Biochemist: The target is a response regulatory domain-containing protein from Acidobacteriota: MSTRPRRDRPLVLIVDDDLASRELLASYLEPEGYAVVIVSSGTAAIEEARRLLPDLVVTDVLMPGHGGLQTLFVLRNMPETSEIPAIVVSGISPRILDLMPAAAYLVKPVERQKFVETVLNCLNFPSAKKPDRLPH

The starting binder is an antibody Fv: VH: QVQLVQSEAEVKKPGSSVKVSCKASGGSPDFDIISWVRQAPGQGLEWMGGIIPMYDVANYAQKFQGRVTITADKSTSTAYMELSSLRSEDTAVYYCARNDNNGFIPFGRMLAYWGQGTLVTVSS VL: DIQMTQSPSSLSASVGDRVTITCRASQSIGLLLNWYQQKPGKAPKLLIYAASTLQSGVPSRFSGSGSGTDFTLTISSLQPEDFATYYCQQGYSRYLTFGQGTKVEIK

Predicted starting complex, target first:
């Protein structure tokens, strides 16, 4: 297991190919004192996660090519990134998440307060036990 | 269509090493895992480790940590498993196996495609 | 490591019988359980993934169920070609583990 960098501000990696969506999510987090790095593809997400070792990954499910679920799979199979919590953001029903243990699942459109609270919870309660079924 | 073809059976002396190859054909998504699974005579299946060749990231079962090295050559689509300090109890059939990306694979780590197996016999 | 315990270790059955094999995980693995069939001298063959989804080409007499820690493979009407050893395997962890196997023999 890799040692992650110590940080004054938690680092959140946002993975989303939609400009409006990723800018919205970044706008929710930056006032709360988080450092944010944004990437628009799963390939870039994997490279940046390995380089930066963020404290949290926020990824959209549906992206062209290397999707959000495949991205999380790769990260979960790398010793240095396998313990980084992930929030999945999707416009579809969370049934598919019975097959993917994530720290949280949010349905689009993502409300500011809900998102900020979810991020705080994932960062402050590391390895919080995930339910067998994620809340809707 | 995915096929996995492994190297030939080998006979080894105790204390030596063996390196088994596994050549993949057909499509290979960037995030597929090539796993190595062994089976001693009359025994069950035992996962040894696996590699994501695209990222050169390997994971090893605790039992084999320090004795096994799994590598891949992307240019030839070939994975390798090397087991060192061989003992008689390492006599087994060694399989390579690969997951299939069909929307659920990344989270289920199912072994959809298997090589034919390579018998490694360790005897004095 | 997540330990997988199968039951029974072996069973004898006749063609046409309903056969049930269970698999228990040492911790919750959600739905991330796979089932394999292995005949003597051959590599294992994937039957079921994600607890209950049949792999392409697998006969519908095979079914899987369960979630969390307790899982079941069922063969509704045993056929001559189903005499084999069956393994469960968890895919929840990047460190894969198999059950010890269940041998299904002709009575």
């Amino acid at each position: 297991m890799s040692t992650r960098p110590r940080r004054d501000r938690p680092l959140v990696l946002i993975v989303d190919d939609d400009l409006a969506s990723r800018e919205l999510l970044a706008s929710y987090l930056e006032p709360e004192g988080y450092a944010v790095v944004i990437v628009s593809s799963g390939t870039a997400a994997i490279e940046e996660a390995r380089r930066l070792l963020p404290d949290l990954v926020v990824t959209d499910v549906l992206m062209p090519g290397h999707g959000g679920l495949q991205t999380l799979f790769v990260l979960r199979n790398m010793p240095e990134t396998s313990e980084i919590p992930a929030i999945v953001v999707s416009g579809i029903s969370p049934r598919i998440l019975d097959l993917m243990p994530a720290a949280a699942y949010l349905v689009k459109p993502v409300e500011r307060q809900k998102f900020v609270e979810t991020v705080l919870n994932c960062l402050n309660f590391p390895s919080a036990k995930k339910p067998d079924r994620l809340p809707h | 269509q995915v096929q996995l073809v492994q190297s030939e059976a080998e006979v080894k002396k105790p204390g030596s090493s063996v390196k088994v190859s596994c050549k993949a054909s057909g499509g290979s998504p960037d995030f597929d895992i090539i796993s190595w699974v062994r089976q001693a005579p009359g025994q069950g299946l035992e996962w040894m480790g696996g590699i994501i060749p695209m990222y050169d990231v390997a994971n090893y079962a605790q039992k084999f940590q320090g004795r096994v090295t799994i590598t891949a050559d992307k240019s030839t689509s070939t994975a390798y498993m090397e087991l060192s300090s061989l003992r008689s109890e390492d006599t087994a059939v060694y399989y390579c196996a690969r997951n299939d990306n069909n929307g659920f694979i990344p989270f289920g780590r199912m072994l959809a495609y298997w090589g034919q197996g390579t018998l490694v016999t360790v005897s004095s | 490591d997540i330990q997988m315990t199968q039951s029974p270790s072996s069973l004898s059955a006749s063609v046409g019988d309903r056969v049930t094999i269970t698999c228990r995980a040492s911790q919750s693995i959600g739905l991330l359980l796979n089932w394999y069939q292995q005949k003597p001298g051959k590599a294992p063959k994937l039957l079921i993934y994600a607890a209950s989804t049949l792999q392409s080409g697998v006969p519908s007499r095979f079914s899987g169920s369960g979630s969390g820690t307790d899982f079941t493979l069922t063969i509704s009407s045993l056929q001559p070609e189903d005499f084999a050893t069956y393994y469960c395997q968890q895919g929840y962890s990047r460190y894969l583990t198999f059950g010890q196997g269940t041998k299904v023999e002709i009575k």

Where do they meet?

Structural biologist: HC, the heavy chain, covers the target's helical Gln70, Phe73, Val74 and Asn77, plus neighboring loops. LC, the light chain, reaches Asp98, Leu99, Pro101 and Ser82. Binder residues carry HC or LC, numbered sequentially along each chain; unprefixed residues are the target's. All structures and outcomes here are computed, not measured. Each variant is compared with the template, the best design so far.

Biochemist: What do HC F31M, Y55S and N99Q do?

Structural biologist: They bring a large predicted loss. HC Phe31 in CDR-H1 lies against His66, Gln70 and Val74, and HC Tyr55 in CDR-H2 against Ile46, Val74 and Met78; HC Asn99 only grazes Phe73. The variant has no reliable pose, but removing both rings plausibly uncovers the hydrophobic patch around Val74.

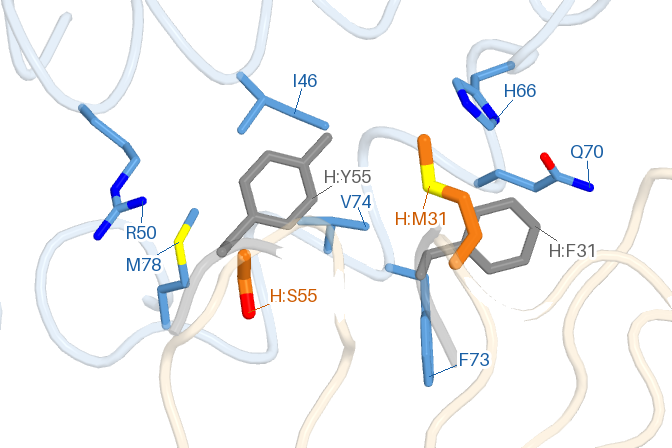
HC F31M and Y55S near the target's His66, Val74 and Met78, with old side chains gray, new ones orange and target residues blue. The close-ups each come from a single predicted structure, whose polar contacts are dashed; a bond that most other predictions lack is treated as absent in the text.

Biochemist: And HC V57L and N59S with LC L32V?

Structural biologist: Computed binding drops sharply, with no dependable placement. In the template, HC Val57 touches Met78, HC Asn59 hydrogen-bonds to the Asn77 backbone, and LC Leu32 meets Leu99 and Pro101. Serine and valine may be too short for those last two jobs.

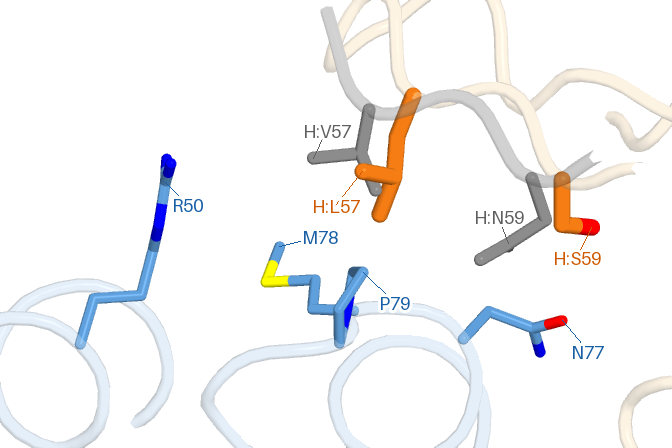
HC V57L and N59S beside the target's Asn77, Met78 and Pro79.

Biochemist: What about HC I52L, in CDR-H2?

Structural biologist: It is predicted to improve binding and becomes the template. Isoleucine rests on Asn77, whereas leucine only brushes Val74 and Asn77, so the contacts don't explain the gain. Moving the branch away from the backbone might let the loop settle better.

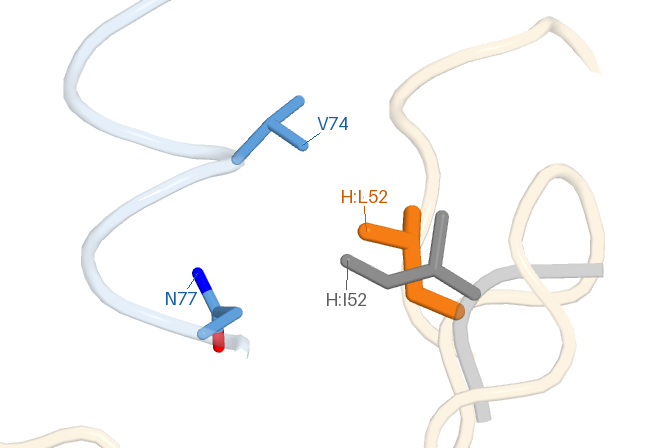
HC I52L with the target's Val74 and Asn77.

Biochemist: Suppose we combine HC V57L and P106D with LC S28N.

Structural biologist: That gives a large predicted loss and an uncertain pose. HC Val57 sits on Met78 and Pro79 in the template, and HC Pro106 in CDR-H3 on Phe73; LC Ser28 has no persistent contact. Aspartate could be costly against an aromatic ring, though its effect isn't isolated.

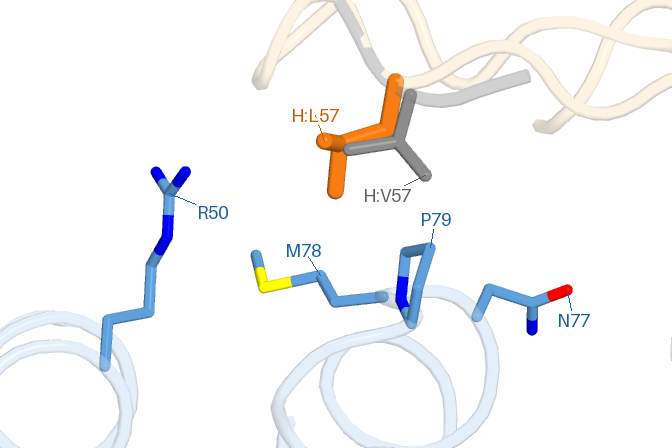
HC V57L near the target's Met78 and Pro79.

Biochemist: How do HC F31Y, F104L and R109L fare?

Structural biologist: Computed binding goes up, and all three join the template. HC Tyr31 keeps phenylalanine's contacts with His66, Gln70 and Val74. In CDR-H3, HC Leu104 reaches Leu62, and the backbone hydrogen bond to Gln70 passes from HC 104 to HC Gly103. HC Leu109 covers Phe73 as arginine does, but without a charge. HC Asp30 also gains His66, and HC Asn101 gains Phe73. Better hydrophobic matching may contribute, but no single mutation can claim the credit.

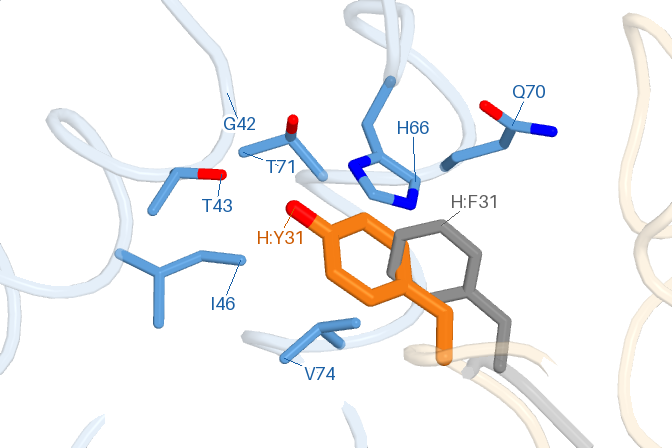
HC F31Y among the target's His66, Gln70 and Val74.

Biochemist: What if HC L109R comes with LC Y92H and R94N?

Structural biologist: This is predicted to impair binding severely. HC Arg109 keeps Phe73 and hydrogen-bonds to Asn77, but HC Gly103 loses its bond to Gln70. In CDR-L3, LC His92 retains the backbone bond to Arg76 while giving up tyrosine's contact with Pro101. LC Asn94 stays on Asn77 and bonds to the Arg76 backbone, but lacks arginine's reach to Pro79 and Ser82. The new hydrogen bonds apparently don't compensate.

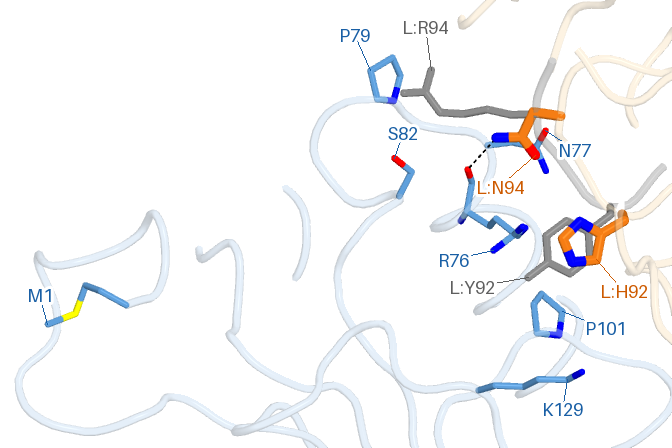
LC R94N and Y92H near the target's Arg76, Ser82 and Pro101.

Biochemist: And HC Y31H alone?

Structural biologist: A predicted loss. Histidine keeps His66 and Val74, even hydrogen-bonding to the former, but leaves Gln70, and HC Asp30 slips off His66. I infer that a larger ring's coverage matters more here than that bond.

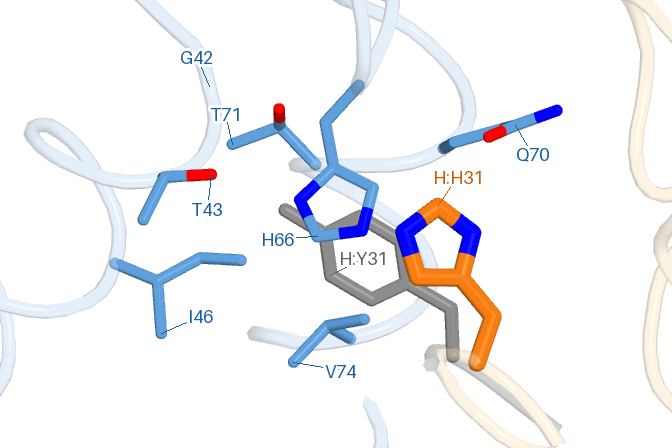
HC Y31H with the target's His66, Gln70 and Val74.

Biochemist: What happens with LC G30R, in CDR-L1?

Structural biologist: Computed binding is essentially unchanged, so glycine stays. It barely meets Asp98, while arginine lies on Pro101 and hydrogen-bonds to the Ala102 backbone. Ordering and desolvating a long, charged side chain may cancel what those contacts offer.

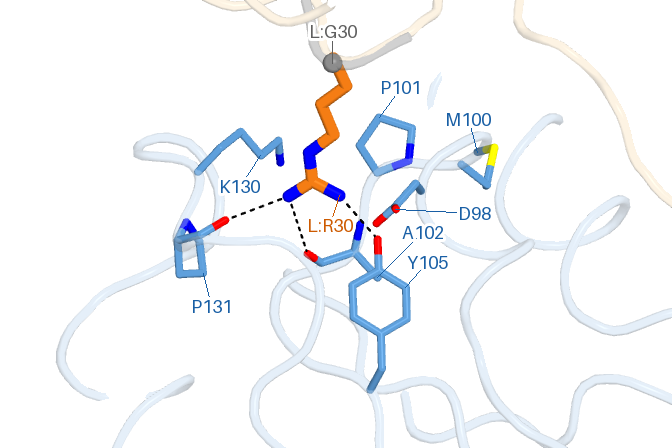
LC G30R near the target's Asp98, Pro101 and Ala102.

Biochemist: Take HC V57Y with LC L31M and A50N.

Structural biologist: Computed binding falls steeply, and the pose is unresolved. Tyrosine might crowd HC Val57's spot on Met78 and Pro79. However, the variant also replaces LC Leu31, which contacts Asp98 and Leu99, and LC Ala50, which skims Leu99, so the cause is unclear.

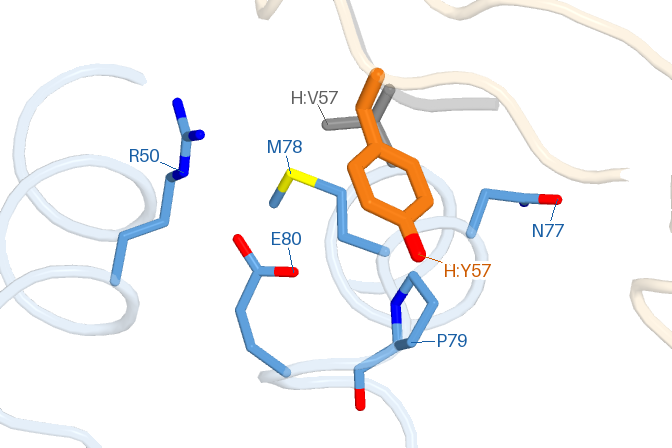
HC V57Y beside the target's Met78 and Pro79.

Biochemist: How about LC L31K?

Structural biologist: Predicted binding holds about level, and the template keeps leucine. Both residues lie against Asp98 and Leu99 and form a backbone-to-backbone hydrogen bond with Asp98. Lysine's aliphatic stem can presumably stand in for leucine, with no evident benefit from its charge.

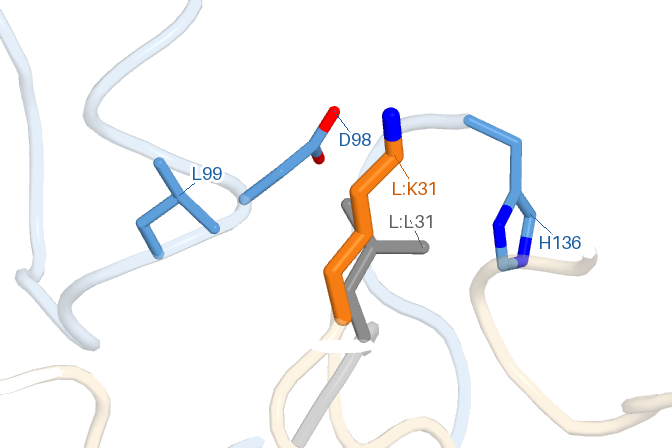
LC L31K with the target's Asp98 and Leu99.

Biochemist: And HC I105K together with LC L31G and R94P?

Structural biologist: They are predicted to impair binding. HC Ile105 nestles against Leu69 and Leu99, whereas lysine finds no stable partner, perhaps because its charge suits those leucines poorly. LC Gly31 loses Leu99 and the backbone bond, scarcely touching Asp98. LC Pro94 still meets Ser82 but gives up the hydrogen bond, along with Asn77 and Pro79. HC Val57 also leaves Pro79, and HC Pro106 leaves Phe73, so the damage looks distributed.

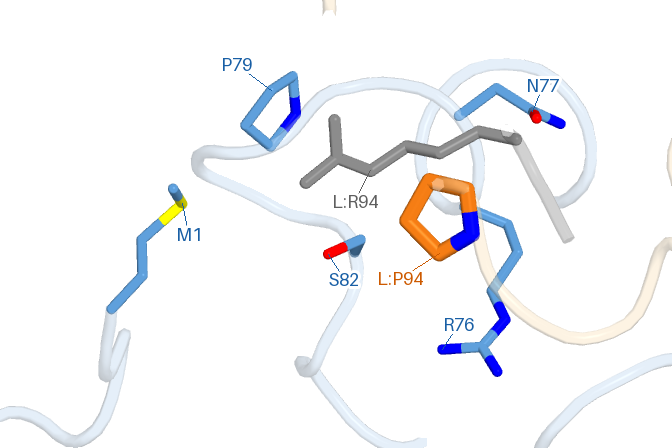
LC R94P near the target's Asn77, Pro79 and Ser82.

Biochemist: What comes of HC V57I, N101E and G103T?

Structural biologist: A large predicted loss. HC Ile57 preserves valine's contacts with Met78 and Pro79, but HC Glu101 abandons Phe73, and HC Thr103 loses glycine's backbone bond to Gln70. LC Leu31's bond to Asp98 disappears too. Added charge or branching may distort CDR-H3, though HC V57I could also contribute.

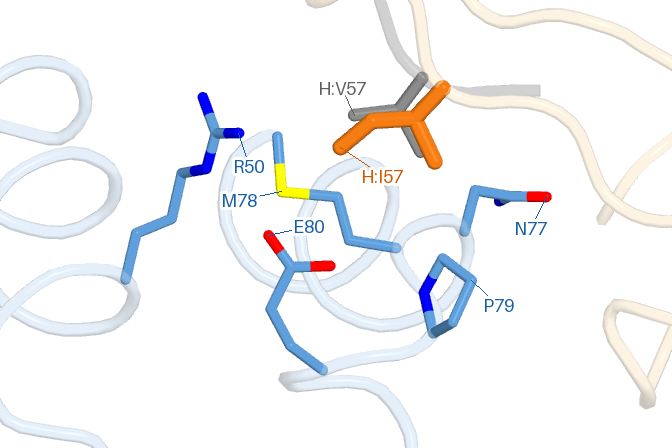
HC V57I alongside the target's Met78 and Pro79.

Biochemist: What about HC Y31F and V57I with LC L31K?

Structural biologist: Computed binding goes down sharply. All three positions keep their partners, and only HC Asn101's contact with Phe73 vanishes, which hardly explains so much. Since LC L31K is neutral alone, suspicion falls on the missing hydroxyl at HC 31, the extra bulk at HC 57, or the combination.

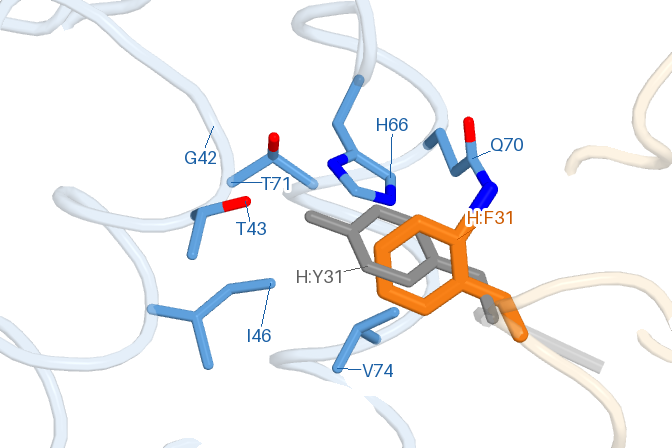
HC Y31F among the target's His66, Gln70 and Val74.

Biochemist: And HC Y31I and Y55I with LC Y92S?

Structural biologist: The predicted loss is large, with no trustworthy pose. The template's two HC tyrosines share Val74, and LC Tyr92 covers Pro101. Isoleucine stays hydrophobic but probably can't replace a broad, flat ring, and serine offers even less surface.

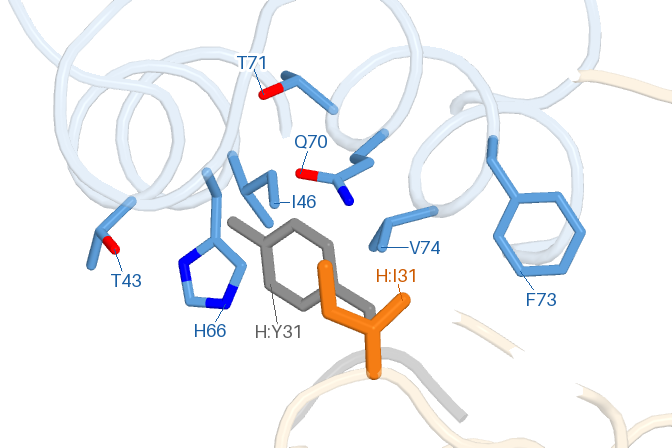
HC Y31I, laid onto the template's pose, near the target's His66, Gln70 and Val74.

Biochemist: What does LC L32A do?

Structural biologist: Computed binding goes down. Leucine spans Leu99 and Pro101, while alanine holds neither. The backbone bonds from LC Leu31 to Asp98 and LC Tyr92 to Arg76 also go, suggesting that this leucine helps seat both LC loops.

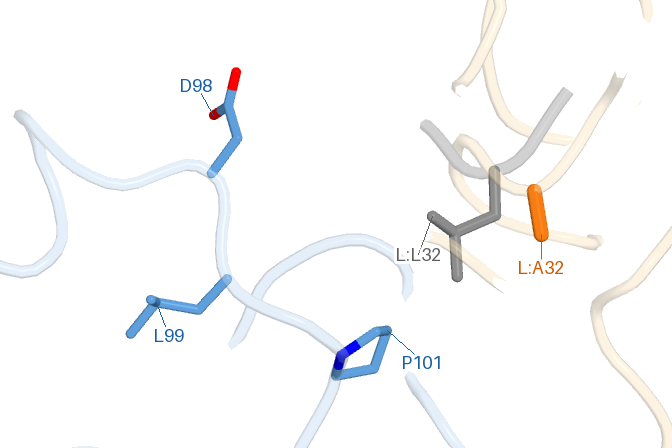
LC L32A with the target's Asp98, Leu99 and Pro101.

Biochemist: Which design comes out best overall?

Structural biologist: The one carrying HC F31Y, I52L, F104L and R109L. It shows a large predicted gain over the start, with moderate confidence in the interface: VH: QVQLVQSEAEVKKPGSSVKVSCKASGGSPDYDIISWVRQAPGQGLEWMGGILPMYDVANYAQKFQGRVTITADKSTSTAYMELSSLRSEDTAVYYCARNDNNGLIPFGLMLAYWGQGTLVTVSS VL: DIQMTQSPSSLSASVGDRVTITCRASQSIGLLLNWYQQKPGKAPKLLIYAASTLQSGVPSRFSGSGSGTDFTLTISSLQPEDFATYYCQQGYSRYLTFGQGTKVEIK

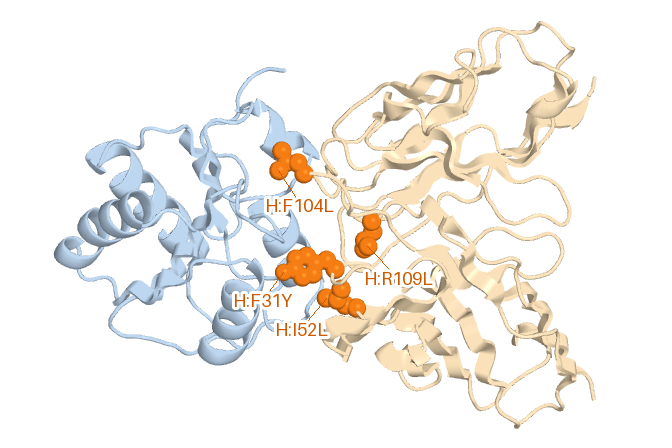
The whole final complex, with the target pale blue, the binder pale orange and side chains that differ from the start as orange spheres.

Biochemist: So what does this target want from a binder?

Structural biologist: The predictions favor broad rings around Val74, with tyrosines at HC 31 and 55, and leucine at HC 52, which ends up against Met78. They favor a largely nonpolar CDR-H3: HC Leu104, Ile105, Pro106, Phe107 and Leu109 together cover Leu62, Leu69, Phe73 and Leu99, while HC Gly103 bonds to Gln70 and HC Asn59 in CDR-H2 to Asn77. On the other side, they favor LC Leu32 and Tyr92 over Pro101, and the long LC Arg94 reaching Ser82. LC 30 and 31 each tolerate a positive charge without predicted benefit.

The clearest things to avoid are histidine at HC 31 and alanine at LC 32. Enlarging HC Val57 or adding charge to CDR-H3 also accompanies predicted losses, though always alongside other mutations. Throughout, extra hydrogen bonds seem a poor trade for lost packing.